Substitutions in a nanobody against a bacterial peptidoglycan domain protein

The target, a bacterial Predicted Peptidoglycan domain-containing protein: MVETIIDDIIRREGNFINHPNDRGGPTKYGITAKTLGGWLHLGRLATSEEVAVLTEAEAREIYRHQYIVEPGFDAITHPALQALLVDSGVHSDPRTAVHWLQTALSVVADGVIGPKTLAAIAATDQNKLYRKVLAARVRHLGRLITNDPKQSVFAAGWMNRMAEFVEGTV

The starting binder, a 116-residue nanobody: QVQLQESGGGLVQAGGSLRLSCAASGNTSSIIYMGWYRQAPGKEREFVAGIYRTVPNYADSVKGRFTISRDNAKNTVYLQMNSLKPEDTAVYYCAAKLRAERPVYWGQGTQVTVSS

Predicted complex (target, then binder):
């Protein structure tokens, strides 16, 4: 269920955060100043004051529209694969998650879920597809740390998040 | 869905004032954001001022000169524009964002012309 996926995302992303050392700026429910600014069509980053008044109900709508419906993940019927793709889109970005999916399917990786991508999903063992996408995500996180060692401060959190998807496989 | 109707544009001398209004109709109880944007000829549409829930914000170029306000009883947002400059000349558009809908809704625009 999409709502359960959103519940898990909000749990992983936590409360309002505006740390001096967080170069991403203020966040609430995992929604960044950039995401909120885009959602409201501000033409700028949202301010800390604007992020602070974001409600959970609004955050759920942002996740539903921008991270589930717009990328086409609502068309994924395998629940574990859907959850993995949505979380990957939130954590990295939806286009990257779709690229991993399409690469695992050996179809053109244009970052857009269209009829050819959906047909390929339906024609494959979706448990195996899930493991391939998860593997791509793990390799990506490893490369982020290697290419920018400052990212190592997130390594434990990233690995714990990946472990949840390993434990959730069928 | 909402419909937005701007009014209050016109011709004004530099240093003068205008007040723009944007009346919303339709599903107005779901509106979480209303804002003003402007587009000068040959330029992209740019943010001027907005109000998200109760939090107003302004582009740097208009801070101290423009004030956004909202009358919930009339489902109307206002833009009071003072100390107008020729560079404020543009078509001004009202925008609204609803809580549960993806699209941003736009008005038809109203022309503001500031003569020197």
């Amino acid at each position: 269920m999409v709502e359960t996926i959103i519940d898990d995302i909000i749990r992983r992303e936590g409360n309002f955060i505006n740390h001096p050392n967080d170069r991403g700026g203020p966040t609430k429910y995992g929604i960044t100043a950039k995401t909120l600014g885009g959602w409201l069509h501000l033409g700028r980053l949202a301010t800390s004051e604007e992020v602070a008044v974001l409600t959970e109900a609004e955050a759920r709508e942002i996740y539903r529209h921008q991270y589930i419906v717009e990328p086409g993940f609502d068309a994924i019927t395998h629940p574990a694969l859907q959850a993995l793709l949505v979380d990957s889109g939130v954590h990295s970005d939806p286009r990257t998650a779709v690229h991993w999916l399409q690469t695992a399917l050996s179809v053109v990786a244009d970052g857009v879920i269209g009829p050819k991508t959906l047909a390929a999903i339906a024609a494959t063992d979706q448990n195996k597809l899930y493991r391939k996408v998860l593997a791509a995500r793990v390799r990506h996180l490893g490369r982020l740390i290697t290419n920018d060692p400052k990212q190592s401060v997130f390594a434990a959190g990233w690995m714990n998040r990946m472990a949840e998807f390993v434990e959730g496989t069928v | 869905q909402v419909q937005l109707q701007e009014s209050g544009g016109g011709l004004v001398q530099a240093g003068g004032s205008l007040r723009l209004s944007c009346a919303a109709s339709g599903n107005t109880s779901s509106i979480i954001y209303m804002g003003w944007y402007r587009q000068a000829p040959g330029k992209e549409r740019e943010f001027v001022a907005g109000i998200y829930r109760t939090v107003p914000n302004y582009a740097d170029s208009v801070k101290g000169r423009f004030t956004i306000s909202r009358d919930n009883a009339k489902n109307t947002v206002y833009l009071q524009m003072n100390s107008l400059k020729p560079e404020d000349t543009a078509v001004y558009y009202c925008a609204a964002k609803l809580r549960a809908e993806r699209p941003v809704y736009w008005g038809q625009g109203t022309q503001v012309t500031v003569s020197s």

The site is a patch of helices and loops where the target's hydrophobic Leu36, Trp39, Leu40 and Val53 lie alongside its acidic Glu50, Glu58 and Glu61. The nanobody meets it with all three binding loops (CDR1, CDR2 and CDR3) and part of its framework. Numbering runs sequentially along each chain, not by an antibody scheme, and residues are the binder's unless assigned to the target. All structures and outcomes here are computed predictions, not measurements. Each mutant is built on and compared with the working design, the best so far.

1. Q: Would Y52P/E101R be a step backward? A: Yes, predicted binding worsens greatly. Tyr52 in CDR2 rests against the target's Leu36, Leu40, Glu50 and Val53 and hydrogen-bonds to its Glu58, whereas Glu101 in CDR3 only grazes target Trp39. The mutant cannot be placed reliably on the target. Losing the tyrosine is the likelier cause, though the two substitutions are not separated.

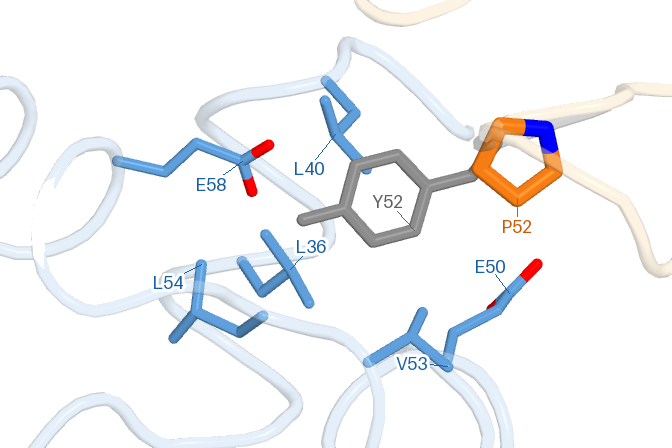
Y52P overlaid on the earlier pose, with the old side chain gray, the new one orange, and target residues including Leu36, Leu40 and Glu58 blue. Throughout, dashed lines are the polar contacts of just the one model drawn; the text follows the consensus of the predictions, so the two can differ.

2. Q: Where does R53G stand relative to the working design? A: Behind it in predicted binding. Arg53 in CDR2 touches target Val53 and forms a salt bridge with target Glu58. Glycine removes the side chain and may loosen the loop, and no dependable binding geometry emerges.

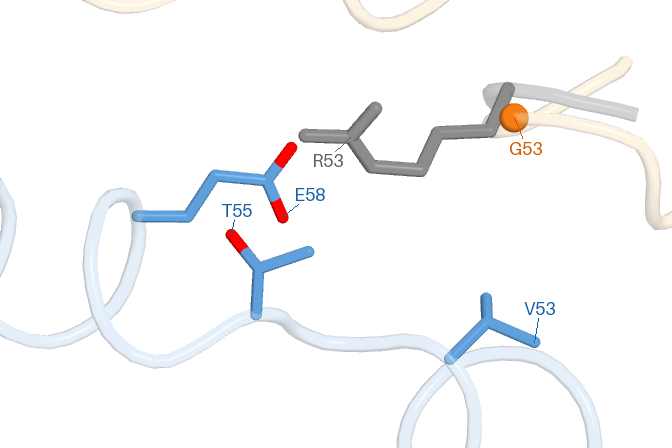
R53G beside target Val53, Thr55 and Glu58.

3. Q: Does A100Y make this a weaker binder? A: Yes, it is predicted to be weaker. Ala100 in CDR3 sits against target Glu61. A tyrosine ring may be too bulky there, but the mutant's placement is too uncertain to show a clash.

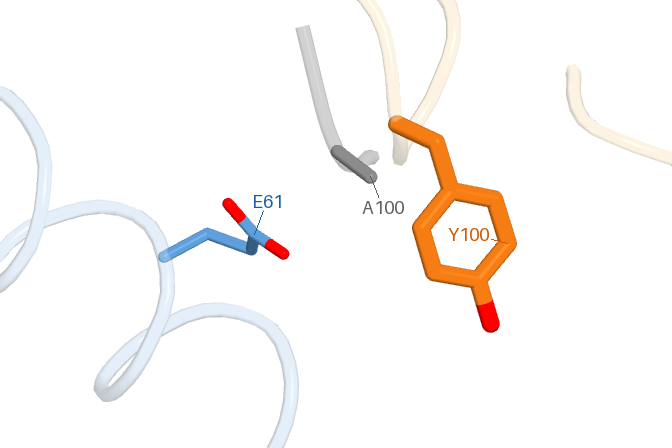
A100Y beside target Glu61.

4. Q: We need a binder at least as good as the working design. Does Y52L clear that bar? A: No, its predicted binding falls far short, with no settled pose. This isolates position 52. Leucine is hydrophobic but lacks the broad ring and the hydroxyl that can bond to target Glu58, so hydrophobicity alone seems insufficient.

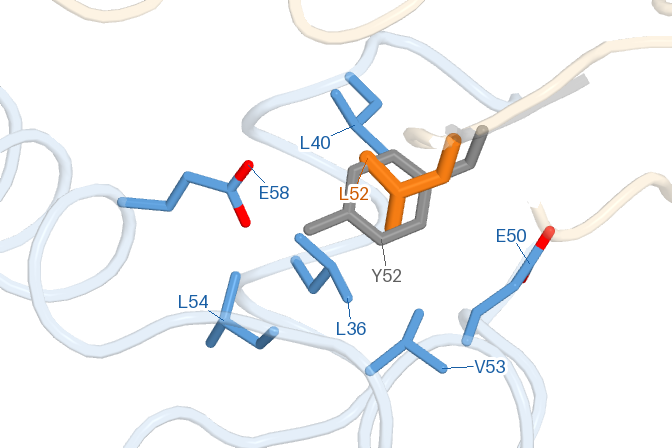
Y52L among target Leu36, Leu40, Val53 and Glu58.

5. Q: Where does I32V/Y52L land relative to the working design? A: Far below it in the prediction, without a trustworthy pose. Valine shortens Ile32 in CDR1, which touches the target's Leu40 and Glu58. Since Y52L alone already causes a large drop, we learn little about the valine.

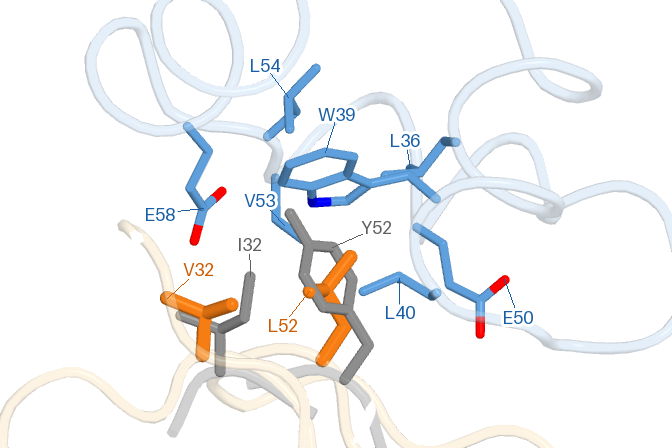
I32V/Y52L near target Trp39, Leu40 and Glu58.

6. Q: Would Y52N set this binder back? A: Yes, modelled binding worsens sharply, and the new contacts cannot be read. Asparagine can form hydrogen bonds, but is probably too short and polar to replace a ring lying against the target's leucines.

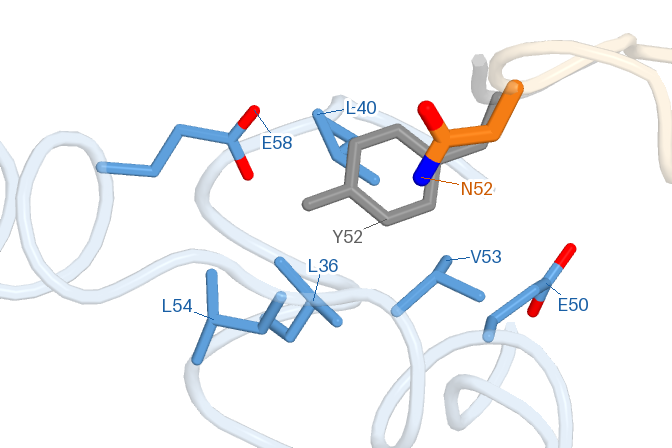
Y52N overlaid on the earlier pose, near target Leu36, Leu40 and Glu58.

7. Q: How does Y52S stand against the working design? A: Far behind in predicted binding, with no clear placement. Serine keeps a hydroxyl but holds it close to the backbone, presumably out of reach of target Glu58, and leaves the ring's space unfilled.

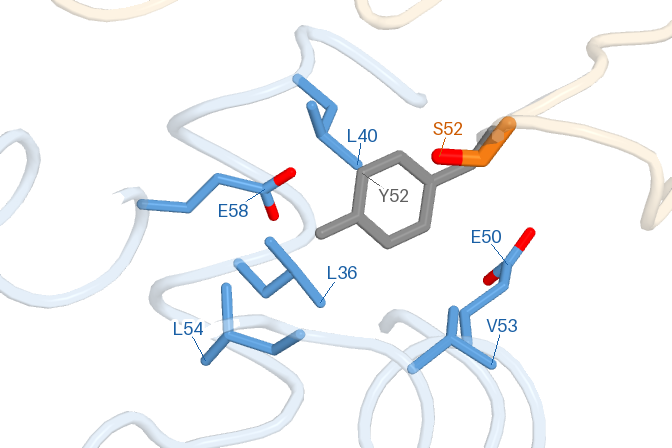
Y52S overlaid on the earlier pose, near target Leu40, Val53 and Glu58.

8. Q: Does Y52V/K97Y weaken the binder? A: Yes, it is expected to be much weaker. Lys97 in CDR3 lies against the target's Trp39 and Leu40. A ring might suit those neighbours, but it does not make up for a small valine at 52, and the complex becomes uncertain.

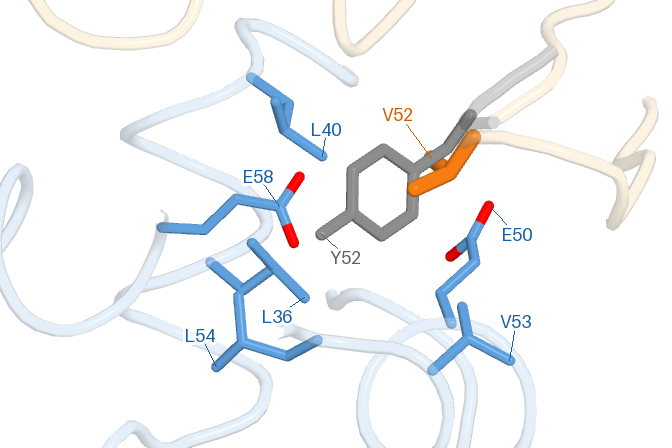
Y52V among target Leu36, Leu40, Val53 and Glu58.

9. Q: Does Y52F/K97W meet the bar set by the working design? A: No, it is predicted to fall far short, with no reliable pose. Phenylalanine keeps the ring but cannot hydrogen-bond to target Glu58. That suggests the hydroxyl matters, although the bulky Trp97 could also be responsible.

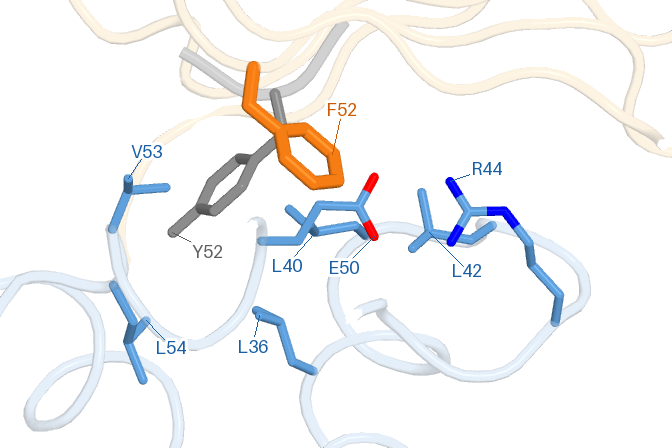
Y52F overlaid on the earlier pose, near target Leu36, Leu40 and Val53.

10. Q: Where does Y52I/R99G land? A: Far below the working design in computed binding. Isoleucine lacks the tyrosine's ring and hydroxyl, while glycine removes the CDR3 side chain that leans on target Glu58. The new contacts are unresolved, but the drop resembles every other loss of Tyr52.

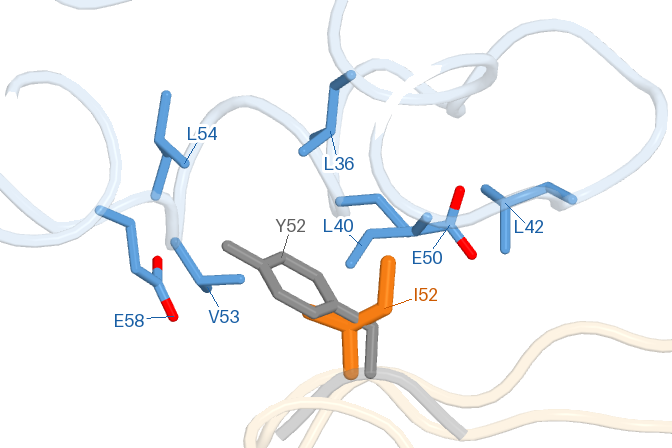
Y52I among target Leu36, Leu40, Val53 and Glu58.

11. Q: Would R99K/A100L be a step backward? A: Yes, predicted binding worsens. Arg99 and Ala100 touch the target's Glu58 and Glu61 respectively, and the mutant has no dependable pose. Lysine may fit poorly despite keeping the charge, or leucine may crowd position 100.

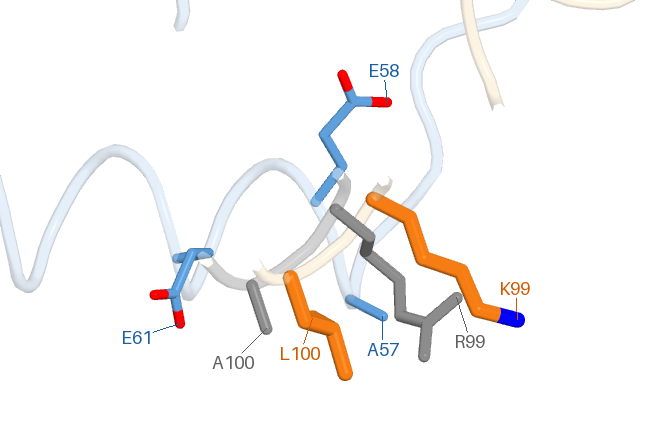
R99K/A100L beside target Ala57, Glu58 and Glu61.

12. Q: Where does R99L stand relative to the working design? A: Ahead of it in predicted binding. Arg99 touches target Glu58 without forming a salt bridge; Leu99 keeps that contact and adds target Ala57. Despite the nearby acid, a compact, uncharged side chain seems to fit better. R99L joins the working design.

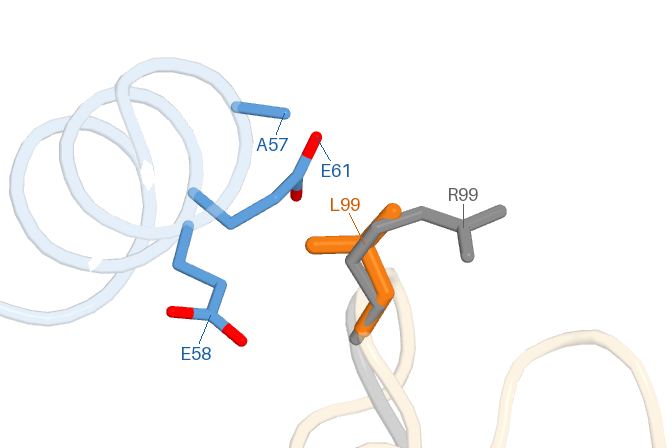
R99L beside target Ala57, Glu58 and Glu61.

13. Q: Does L99K make this a weaker binder? A: Yes, far weaker in the prediction. Lysine gives up leucine's contacts with target Ala57 and Glu58 and merely brushes target Trp39 and Glu61. Arg53 also loses touch with target Val53. A long, charged side chain may prefer solvent to this surface.

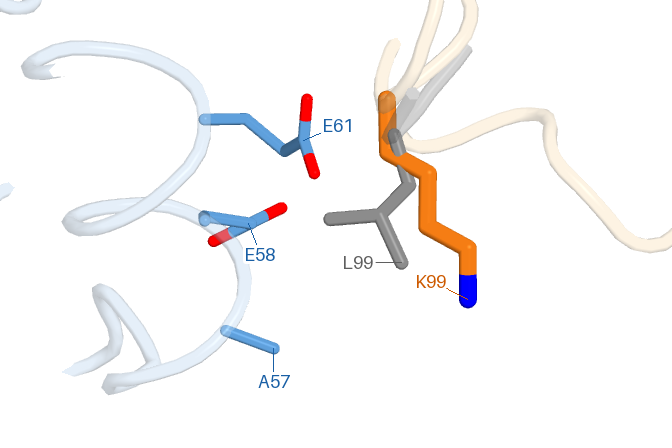
L99K beside target Ala57, Glu58 and Glu61.

14. Q: Is L99I/R102F at least as good as the working design? A: Yes, it roughly matches it in predicted binding, but is not carried forward. Ile99 keeps leucine's contacts. In CDR3, Phe102 trades arginine's salt bridge with target Glu70 for contact with target Trp39, still touching target His65, while Ala100 regains target Glu61. Gains and losses may cancel.

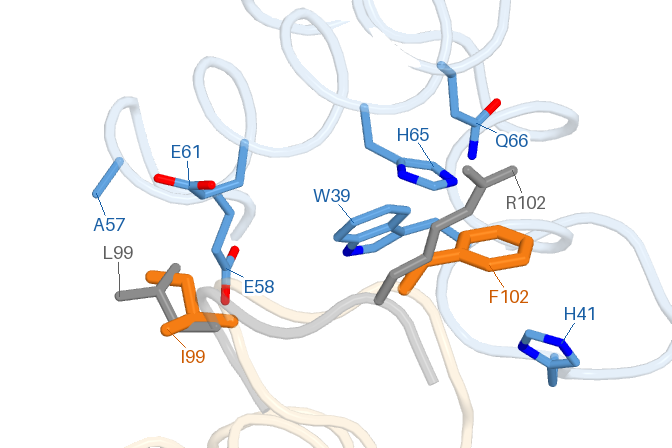
L99I/R102F near target Trp39, Ala57, Glu58 and His65.

15. Q: Where does R53E land? A: About on par in modelled binding, so the working design keeps Arg53. Glutamate replaces the salt bridge with a like charge near target Glu58, yet still touches target Val53. Meanwhile Tyr33 gains target Leu40 and Phe47 gains target Leu42, perhaps compensating. Taken with R53G, this suggests that having a side chain here matters more than its charge.

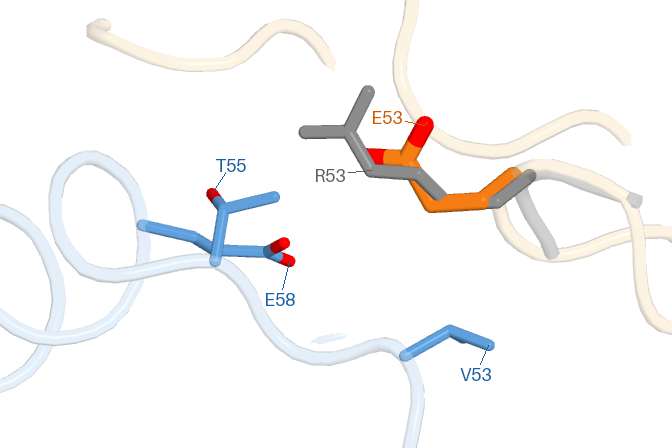
R53E beside target Val53, Thr55 and Glu58.

16. Q: Would R102P/V104A be a step backward? A: No, it is a predicted step forward, and both CDR3 substitutions are kept. Pro102 loses the salt bridge to target Glu70 but rests on target Trp39 and His65, with a backbone hydrogen bond to target His41. Ala104 keeps valine's contact with that histidine, which Lys97 now reaches and Trp106 leaves. Ala100 gains contact with target Glu61 and a backbone hydrogen bond to target His65. A stiffer, less bulky loop may seat more closely, though neither substitution can be credited alone.

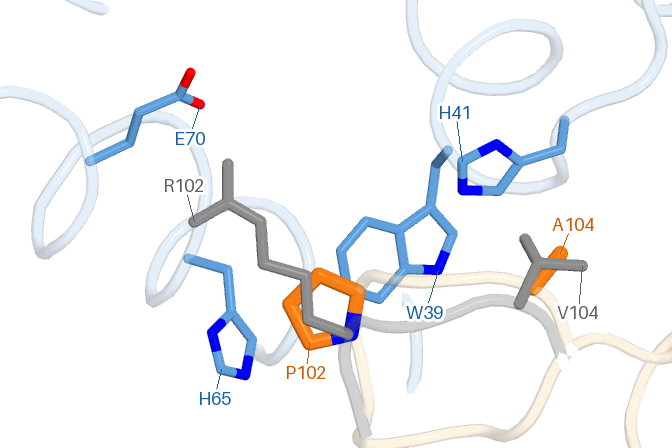
R102P/V104A near target Trp39, His41, His65 and Glu70.

17. Q: How does P56I stand against the working design? A: Ahead in predicted binding, so it is carried forward. Neither residue at this CDR2 position steadily touches the target, so direct contact does not explain the gain. Elsewhere, Asn57 gains a hydrogen bond to target Glu50, and framework Tyr37 one to the backbone of target Leu42. Removing proline's constraint may let the loop adjust.

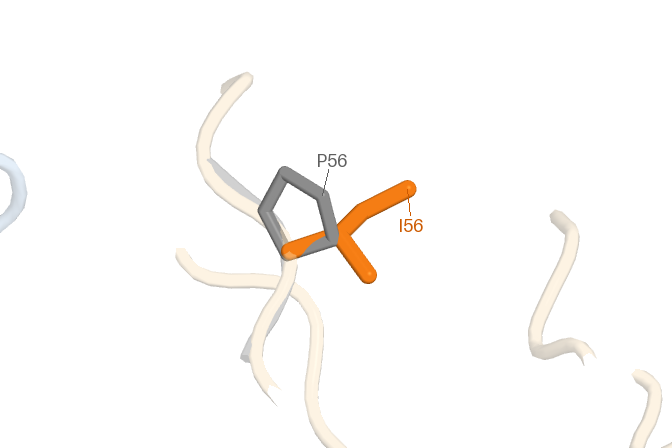
P56I, with no target residue close enough to be drawn.

18. Q: Does I32N/L99N weaken the binder? A: No, predicted binding is about unchanged, and the working design stays. Asn32 exchanges packing against target Leu40 and Glu58 for a hydrogen bond to the latter. Asn99 keeps target Glu58 but loses target Ala57 and Glu61. Arg53 gains contact with target Val53 and hydrogen bonds to its backbone and to target Thr55. The polar bonds plausibly offset the lost packing.

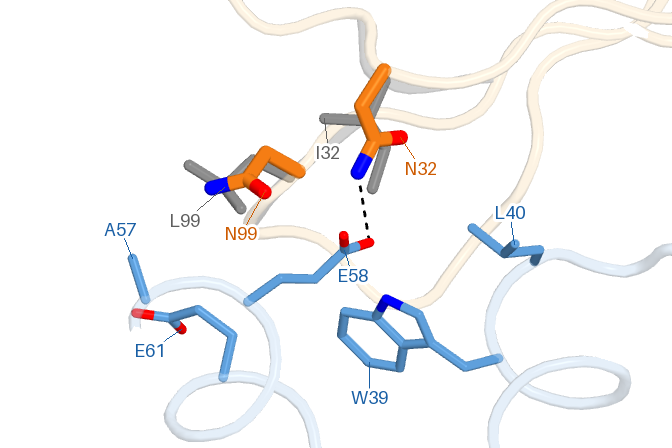
I32N/L99N near target Leu40, Ala57, Glu58 and Glu61.

The best design overall carries P56I/R99L/R102P/V104A and is predicted to bind far better than the start, with a confidently modelled interface: QVQLQESGGGLVQAGGSLRLSCAASGNTSSIIYMGWYRQAPGKEREFVAGIYRTVINYADSVKGRFTISRDNAKNTVYLQMNSLKPEDTAVYYCAAKLLAEPPAYWGQGTQVTVSS

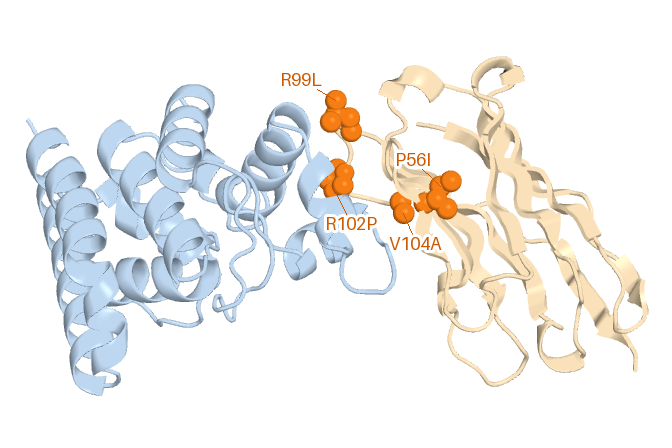
The final complex, with the target pale blue, the binder pale orange and the side chains that differ from the start as orange spheres.

What does this target want from a binder? Above all, the predictions favor tyrosine at 52, with its ring against the target's Leu36, Leu40 and Val53 and a hydrogen bond to target Glu58. Nearby, they favor a side chain at 53, of either charge, and isoleucine over proline at 56. Tyr37 and Asn57 supply further hydrogen bonds, though neither is varied.

In CDR3, they favor an uncharged residue such as leucine at 99, a small alanine at 100, and Pro102 together with Ala104, with the loop's backbone bonding to the target's His41 and His65. They disfavor replacing Tyr52, glycine at 53, bulk at 100, and lysine or arginine at 99. Although the site is rich in glutamates, close fit and hydrogen bonds appear to count for more than positive charge.